Designing a minibinder against an SMI1/KNR4 family protein

This site on an SMI1/KNR4 family protein poses a mixed chemical problem: exposed hydrophobic side chains lie among charged and polar ones. Burying the former is generally favorable, but stripping water from the latter costs energy unless the binder supplies new partners.

Target sequence: MSHIPLLCVKRLLEEMETSAFNPPTDEEIDKAQQELGFAFPSEYITFLKSGYDLGDIPMEALEIANTPSHVNIYEAVENARKYFNLPTSLLPICEDNGDYYCLNQSGEVVFWSHNGATNEKWSGVSAWREEMLAEFNGE

Starting minibinder, 92 residues: SFTPKKLTKMIIMDVWLFHGGNDAEALDTIIEIFKAIAKKNPESQKVLDLVKKYRKEGKSVMDLMKEARKIDVPGLTPEIVKSVLRDILAEA

The predicted pose of the binder on its target:
Amino acid sequence: MSHIPLLCVKRLLEEMETSAFNPPTDEEIDKAQQELGFAFPSEYITFLKSGYDLGDIPMEALEIANTPSHVNIYEAVENARKYFNLPTSLLPICEDNGDYYCLNQSGEVVFWSHNGATNEKWSGVSAWREEMLAEFNGE
Amino acid sequence: SFTPKKLTKMIIMDVWLFHGGNDAEALDTIIEIFKAIAKKNPESQKVLDLVKKYRKEGKSVMDLMKEARKIDVPGLTPEIVKSVLRDILAEA
């Protein structure tokens, strides 16, 4: 007989009881930079303060959050490094089915496939966001 | 907000991560959760059937997600999913 792991069910329920749409405060952003060891470009801070706005795109922005989830940025960084071999030089900012859009240290966005690095690059968070919205709406 | 596709993805991805990336264990847990969901939302049977197929064929959760994110599940709501999860906890 198959047993459902109850801790798994509790975590799912907890994630559903927290909202993904509260923008982080300046204090939460400062703490995230320190804990993640990554200086956030201004365009990313703008994106965070907008409330992770990706419109109706089915990708998931990573969130500065205190509750466990696959979109909690602190957990996502650990998981991406552990399960997807993400380099420590990249900061994941958006998750798409085990793939990540990441900031590099120049402030560009790159795409990291769960199979490794790709050649896809955007000059910054704003350019990336605009192209993702255009592709979703044009498909 | 939680659309039906986001709910499906959340369940699949969080269960997979909970099991440390073990596809077989994750698929077994996903099957049990979606069995309970399908009792309250019959349209969820489409997802359950896909997960069972992937479990039987020994396919990965990542490959499952590529197909499952395309499935629309009319009427699947956060309230239904929360009710199911609460029922599972209550029966333990």

All structures here, and the effects of every substitution, are computed rather than measured. Each trial modifies the best design so far, called the incumbent. Target residues are always identified as such; all others belong to the binder.

Trial 1. Upon p.Val81Ala + p.Arg86Phe, the complex is predicted to form about as readily. In helix 5, Ala81 still reaches target Met16, while Phe86 gives up arginine's packing against target Leu13 and its salt bridge to target Glu17. That bridge seems dispensable here. The starting design remains the incumbent.

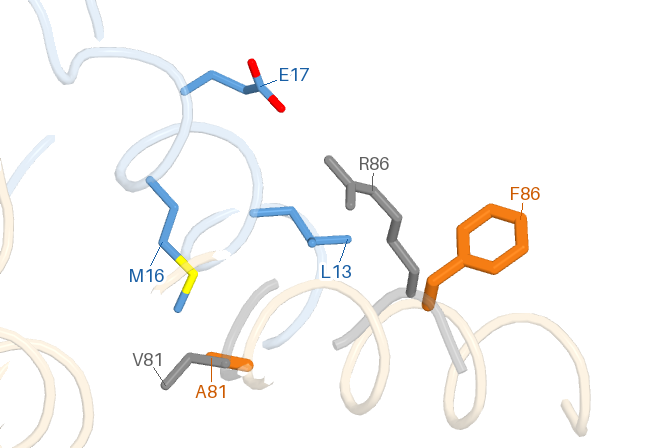
The p.Val81Ala + p.Arg86Phe sites, with old side chains gray, new ones orange, and target Leu13, Met16 and Glu17 blue. Here and below, any dashes link polar atoms that lie close in one sampled model; the text follows the consensus of the predictions, so the two can differ.

Trial 2. The pair p.Lys9Arg + p.Lys82Gly appears to have little effect on predicted binding. In helix 1, Arg9 trades lysine's salt bridge with target Glu95 for one with target Glu60 and hydrogen-bonds to the target Pro58 backbone. In helix 5, Gly82 loses most contact with target Leu13 and Met16. Gains and losses may cancel, and neither substitution is kept.

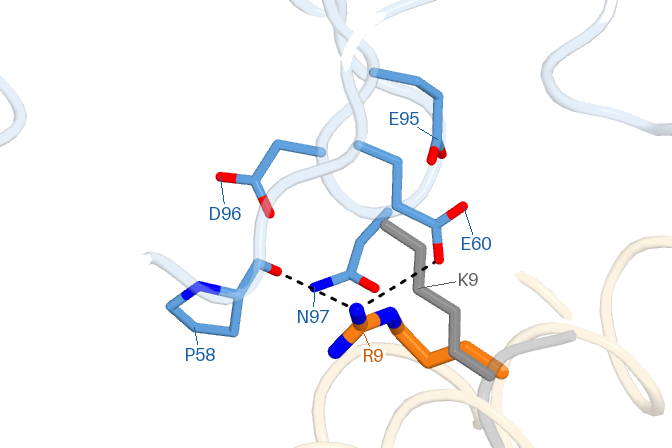
The p.Lys9Arg substitution beside target Pro58, Glu60 and Glu95.

Trial 3. Carrying p.Phe18Ile + p.His19Ala, the modelled complex appears about as stable as the incumbent, which stays. In helix 1, Ile18 retains target Leu7, Cys8 and Arg11, but both positions lose target Pro5, which His19 only grazes. An aromatic ring seems optional at either position.

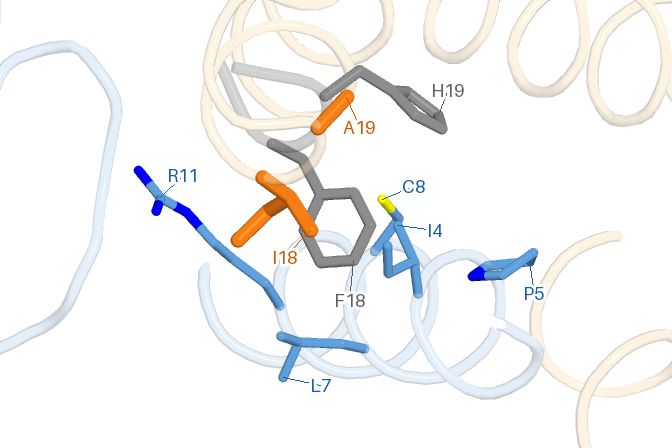
The p.Phe18Ile + p.His19Ala sites with target Pro5, Leu7, Cys8 and Arg11.

Trial 4. Upon p.Lys82Arg + p.Leu85Met, the complex is expected to form about as readily, and the incumbent stands. Both conservative substitutions preserve their contacts: Arg82 with target Leu13 and Met16, and Met85 with target Val9, Leu12 and Leu13. This hydrophobic patch apparently accepts either leucine or methionine.

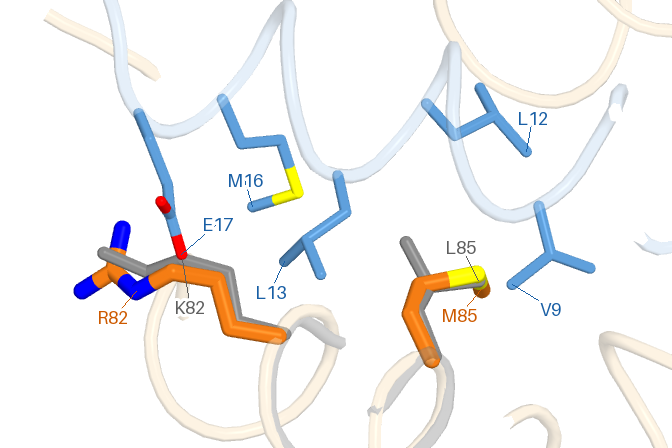
The p.Lys82Arg + p.Leu85Met sites with target Val9, Leu12, Leu13 and Met16.

Trial 5. The pair p.Ala36Lys + p.Arg69Glu appears to improve predicted binding greatly, giving a new incumbent. Lys36 in helix 2 merely brushes target Ile4. In helix 4, Glu69 turns arginine's glancing contact with target Asn97 into a hydrogen bond, despite the like charge of nearby target Asp96. Lys9 now bonds with target Asp96, Asn97 and the Pro58 backbone. Removing arginine's positive charge may let lysine settle there, although neither substitution is tested alone.

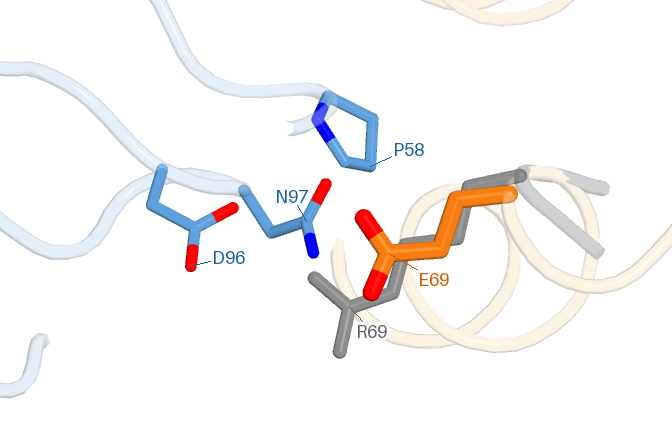
The p.Arg69Glu substitution near target Pro58, Asp96 and Asn97.

Trial 6. Carrying p.Lys9Arg + p.Met62Phe, the modelled complex appears far less stable than the incumbent. Arg9 keeps lysine's hydrogen bonds but loses the salt bridge to target Asp96. In helix 4, Phe62 adds contact with target Gly98, while Lys66 leaves target Asn97. Either the missing bridge or the added bulk could be responsible.

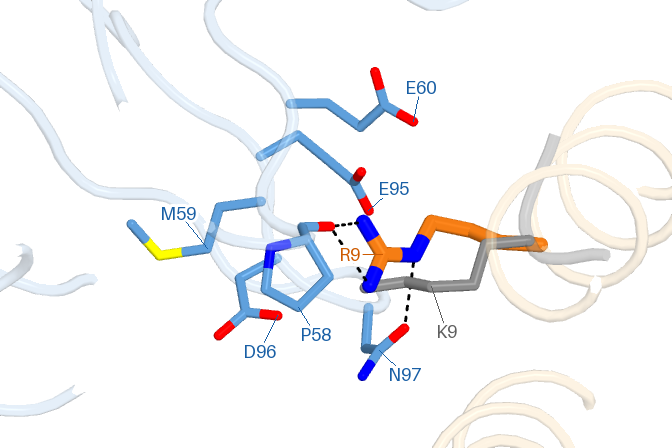
The p.Lys9Arg substitution with target Pro58, Asp96 and Asn97.

Trial 7. Upon p.Thr29Trp + p.Glu32Ser, the complex is predicted to form less readily. In helix 2, Trp29 meets only target Pro5, as threonine does, and Ser32 loses glutamate's contacts with target Ser2 and Ile4. Ile88 also leaves target Ile4 and Val9, suggesting a looser fit around the target's amino terminus.

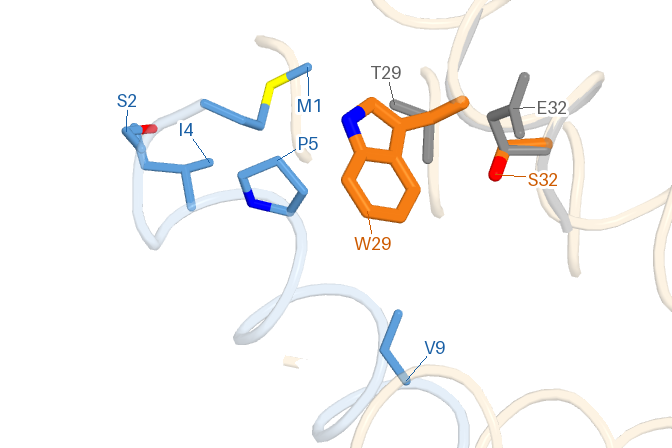
The p.Thr29Trp + p.Glu32Ser sites with target Ser2, Ile4, Pro5 and Val9.

Trial 8. The pair p.Lys9Arg + p.Asp87Glu appears to impair predicted binding severely. Position 87 in helix 5 makes no lasting contact with either side chain, so suspicion falls on Arg9, which pairs with target Glu60 and Glu95 and abandons target Asp96 and Pro58. Arginine may be tolerated in trial 2 because the starting design has no bridge to target Asp96 to lose.

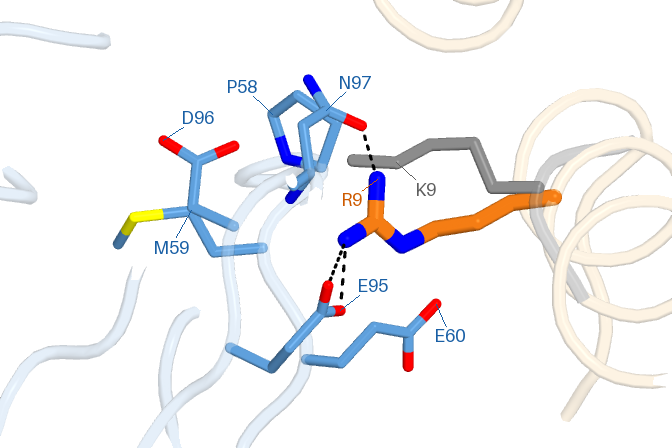
The p.Lys9Arg substitution amid target Glu60, Glu95, Asp96 and Asn97.

Trial 9. Carrying p.Trp16Asn + p.Lys66Arg, the computed complex appears much less stable than the incumbent. In helix 1, Asn16 forfeits tryptophan's aromatic packing against target Tyr83 and Phe84. Arg66 exchanges contact with target Asn97 for a salt bridge to target Asp99, and Lys9 shifts from target Asp96 and Asn97 to target Glu95. The new ion pairs apparently cannot repay these losses.

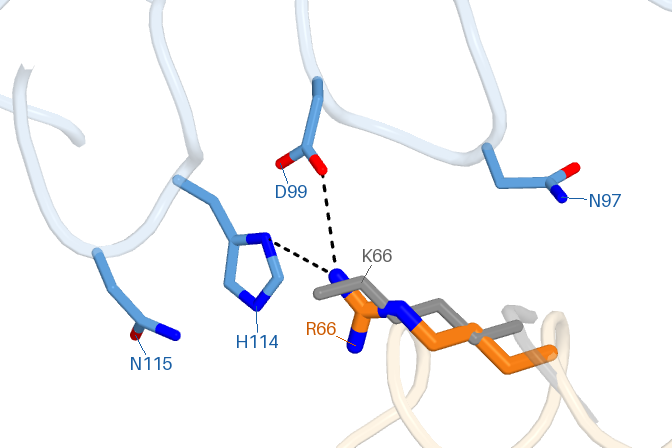
The p.Lys66Arg substitution near target Asn97 and Asp99.

Trial 10. Upon p.Asp14His + p.His19Phe, the complex is expected to form less readily. In helix 1, His14 escapes aspartate's like-charge neighbor, target Glu15, and bonds to the backbone of target Cys8 and Leu12, but loses the hydrogen bond to target His70. Phe19 rests more fully on target Pro5. The lost bond may outweigh these gains.

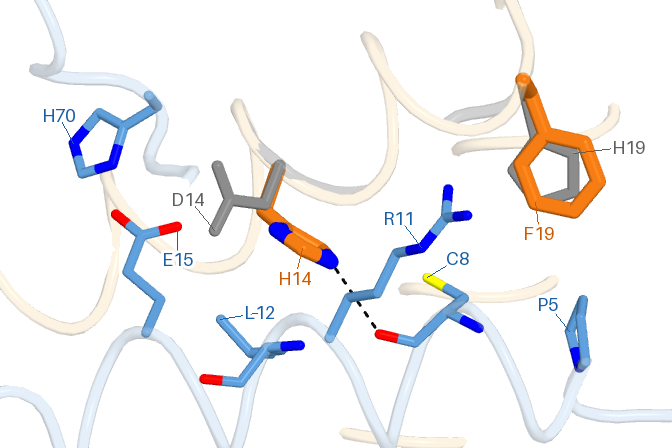
The p.Asp14His + p.His19Phe sites with target Pro5, Cys8, Leu12, Glu15 and His70.

Trial 11. The pair p.Phe2Gln + p.His19Tyr appears to impair predicted binding sharply. Loop residue Gln2 loses phenylalanine's contact with target Ser19, while Tyr19 settles against target Pro5. Lys9, though unchanged, gives up its bonds to target Pro58, Asp96 and Asn97 for target Glu60 and Glu95, suggesting a wider shift in the interface.

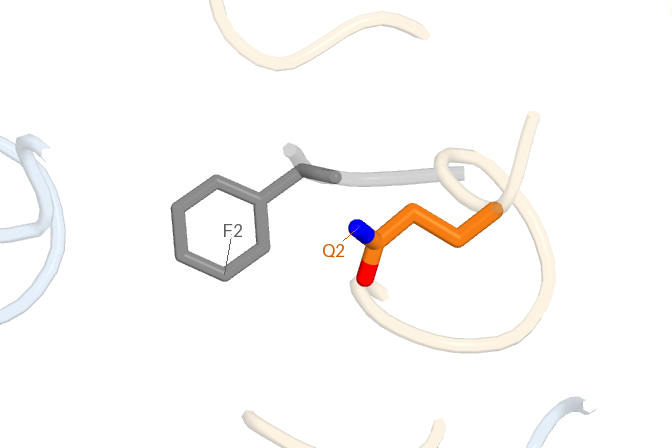
The p.Phe2Gln substitution, with the old binder superimposed on the new pose.

Trial 12. Carrying p.Gly21Glu + p.Glu69Ser, the modelled complex appears far less stable than the incumbent. Loop residue Glu21 gains a salt bridge to target Lys82, and Ser69 still hydrogen-bonds to target Asn97. Locally this looks harmless, but Lys9 again leaves its three partners for target Glu95, which may explain the decline.

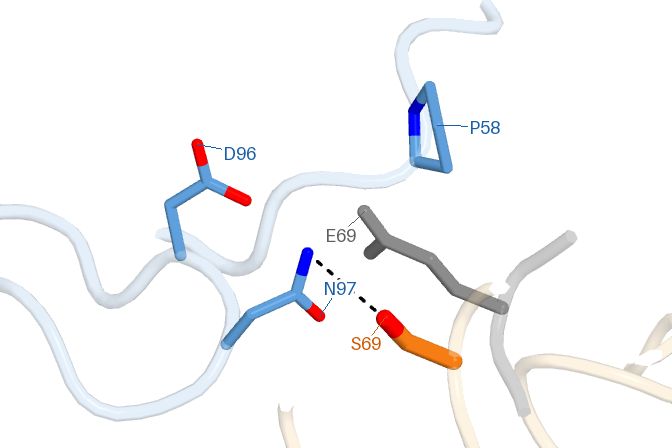
The p.Glu69Ser substitution near target Pro58, Asp96 and Asn97.

Trial 13. Upon p.Met13Lys + p.Thr29Asp, the complex is predicted to form much less readily. In helix 1, Lys13 swaps methionine's packing against target His70 for a salt bridge to target Glu95, and Asp14 loses its hydrogen bond to that histidine. Position 29 moves from target Pro5 to target Ile4. Both uncovering the histidine and placing charge against a hydrophobic residue could be costly.

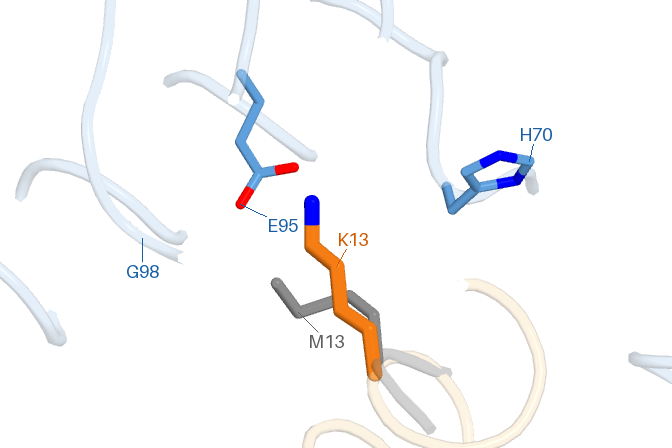
The p.Met13Lys substitution with target His70, Glu95 and Gly98.

Trial 14. The pair p.Phe18His + p.Asn41His appears to improve predicted binding, and this design becomes the incumbent. His18 keeps target Pro5 and Cys8 but releases target Leu7, while loop position 41 has no consistent target contact before or after. The contacts do not explain the gain.

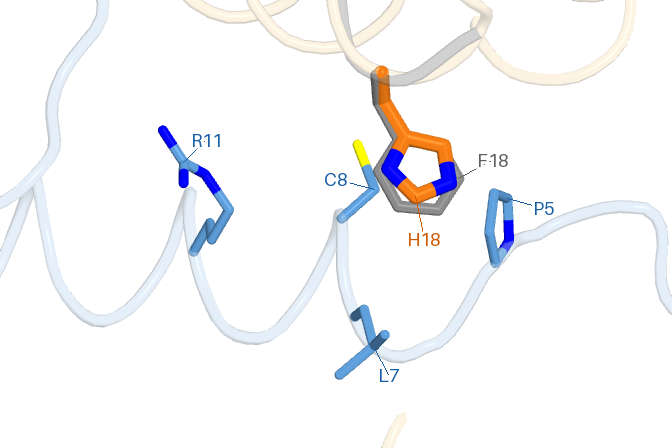
The p.Phe18His substitution beside target Pro5, Leu7 and Cys8.

Trial 15. Carrying p.Lys9Ile + p.Val15Gln, the computed complex appears far less stable than the incumbent. The binder cannot be placed reliably, so its new contacts are unknown. Isoleucine's side chain cannot reproduce the polar bonds of Lys9, and glutamine may suit target Cys8 less well than the compact Val15 of helix 1.

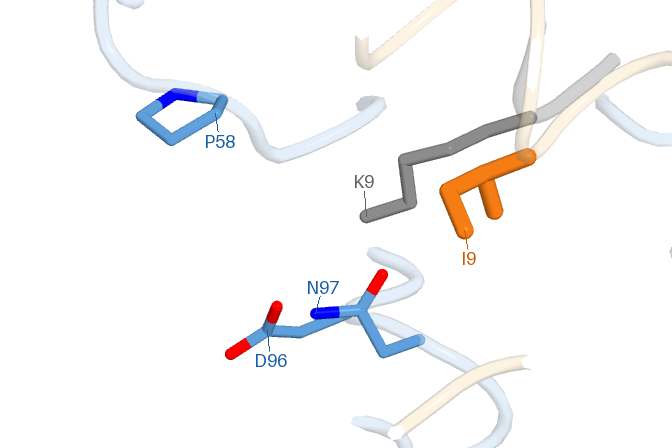
The p.Lys9Ile substitution with target Pro58, Asp96 and Asn97.

Trial 16. Upon p.Asp14Tyr + p.Ile88Tyr, the complex is expected to form less readily. Tyr14 lies against target Arg11 and Leu12 without aspartate's bond to target His70. In helix 5, Tyr88 keeps target Val9 but trades target Ile4 for target Leu6. The lost hydrogen bond echoes trial 10, though either ring could contribute.

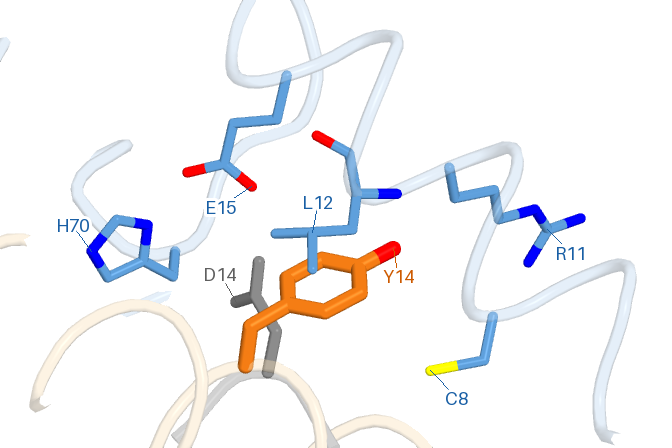
The p.Asp14Tyr substitution near target Arg11, Leu12 and His70.

Trial 17. The pair p.Asp14Leu + p.Glu69Ser appears to impair predicted binding greatly. Leu14 still touches target Leu12 and His70, but its side chain cannot hydrogen-bond, and Ser69 now only skims target Asn97. Nonpolar contact seems a poor replacement for these directional bonds.

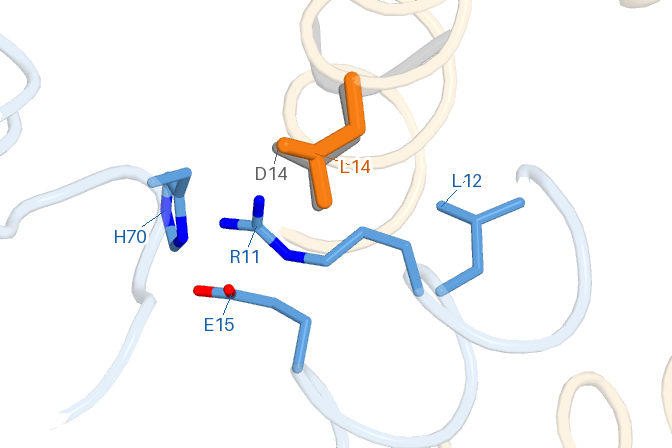
The p.Asp14Leu substitution beside target Leu12, Glu15 and His70.

Trial 18. Carrying p.Met62Ile + p.Arg86Gly, the modelled complex appears less stable than the incumbent. Ile62 keeps target Phe84 and adds target His114, while Gly86 loses target Leu13 and Glu17. Trial 1 tolerates that same loss, so glycine's poor helix propensity or isoleucine's branched shape may matter more.

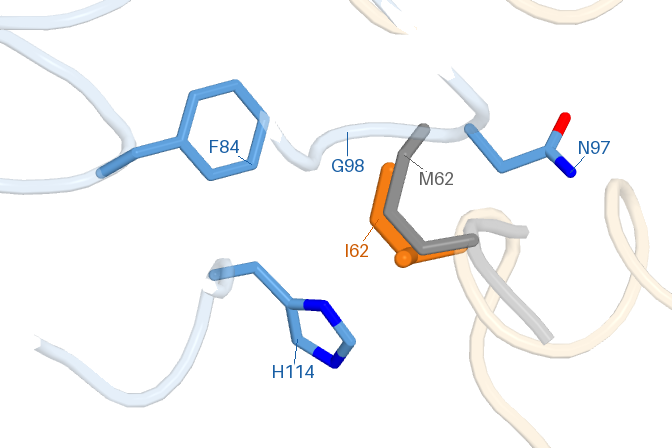
The p.Met62Ile substitution near target Phe84 and His114.

The best design overall comes from trial 14 and carries p.Phe18His + p.Ala36Lys + p.Asn41His + p.Arg69Glu. It is predicted to bind far better than the starting design, through a confidently modelled interface.

Final sequence: SFTPKKLTKMIIMDVWLHHGGNDAEALDTIIEIFKKIAKKHPESQKVLDLVKKYRKEGKSVMDLMKEAEKIDVPGLTPEIVKSVLRDILAEA

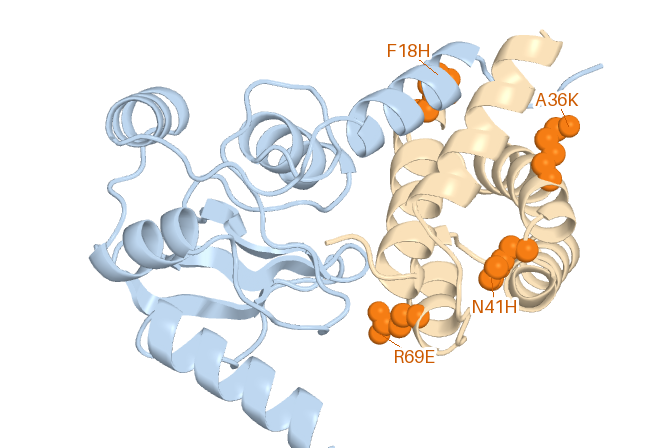
The whole final complex, with the target pale blue, the binder pale orange and the substituted side chains as orange spheres.

The predictions favor a binder that pairs hydrophobic coverage with precisely placed polar groups. Nonpolar side chains at positions 10, 81, 85, 88 and 89 cover the helical face bearing target Val9, Leu12, Leu13 and Met16. Met13 rests on target His70, and aromatic Trp16 meets target Tyr83 and Phe84. The favored polar set is Lys9 reaching target Pro58, Asp96 and Asn97, Glu69 bonding to target Asn97, and Asp14 bonding to target His70. Positions 18 and 82 seem more permissive.

Because substitutions come in pairs, individual blame remains an inference. Still, the predictions favor leaving that polar set intact, and avoiding charge at position 13, a small polar residue at 16, and new salt bridges bought at the expense of existing packing or the Lys9 network.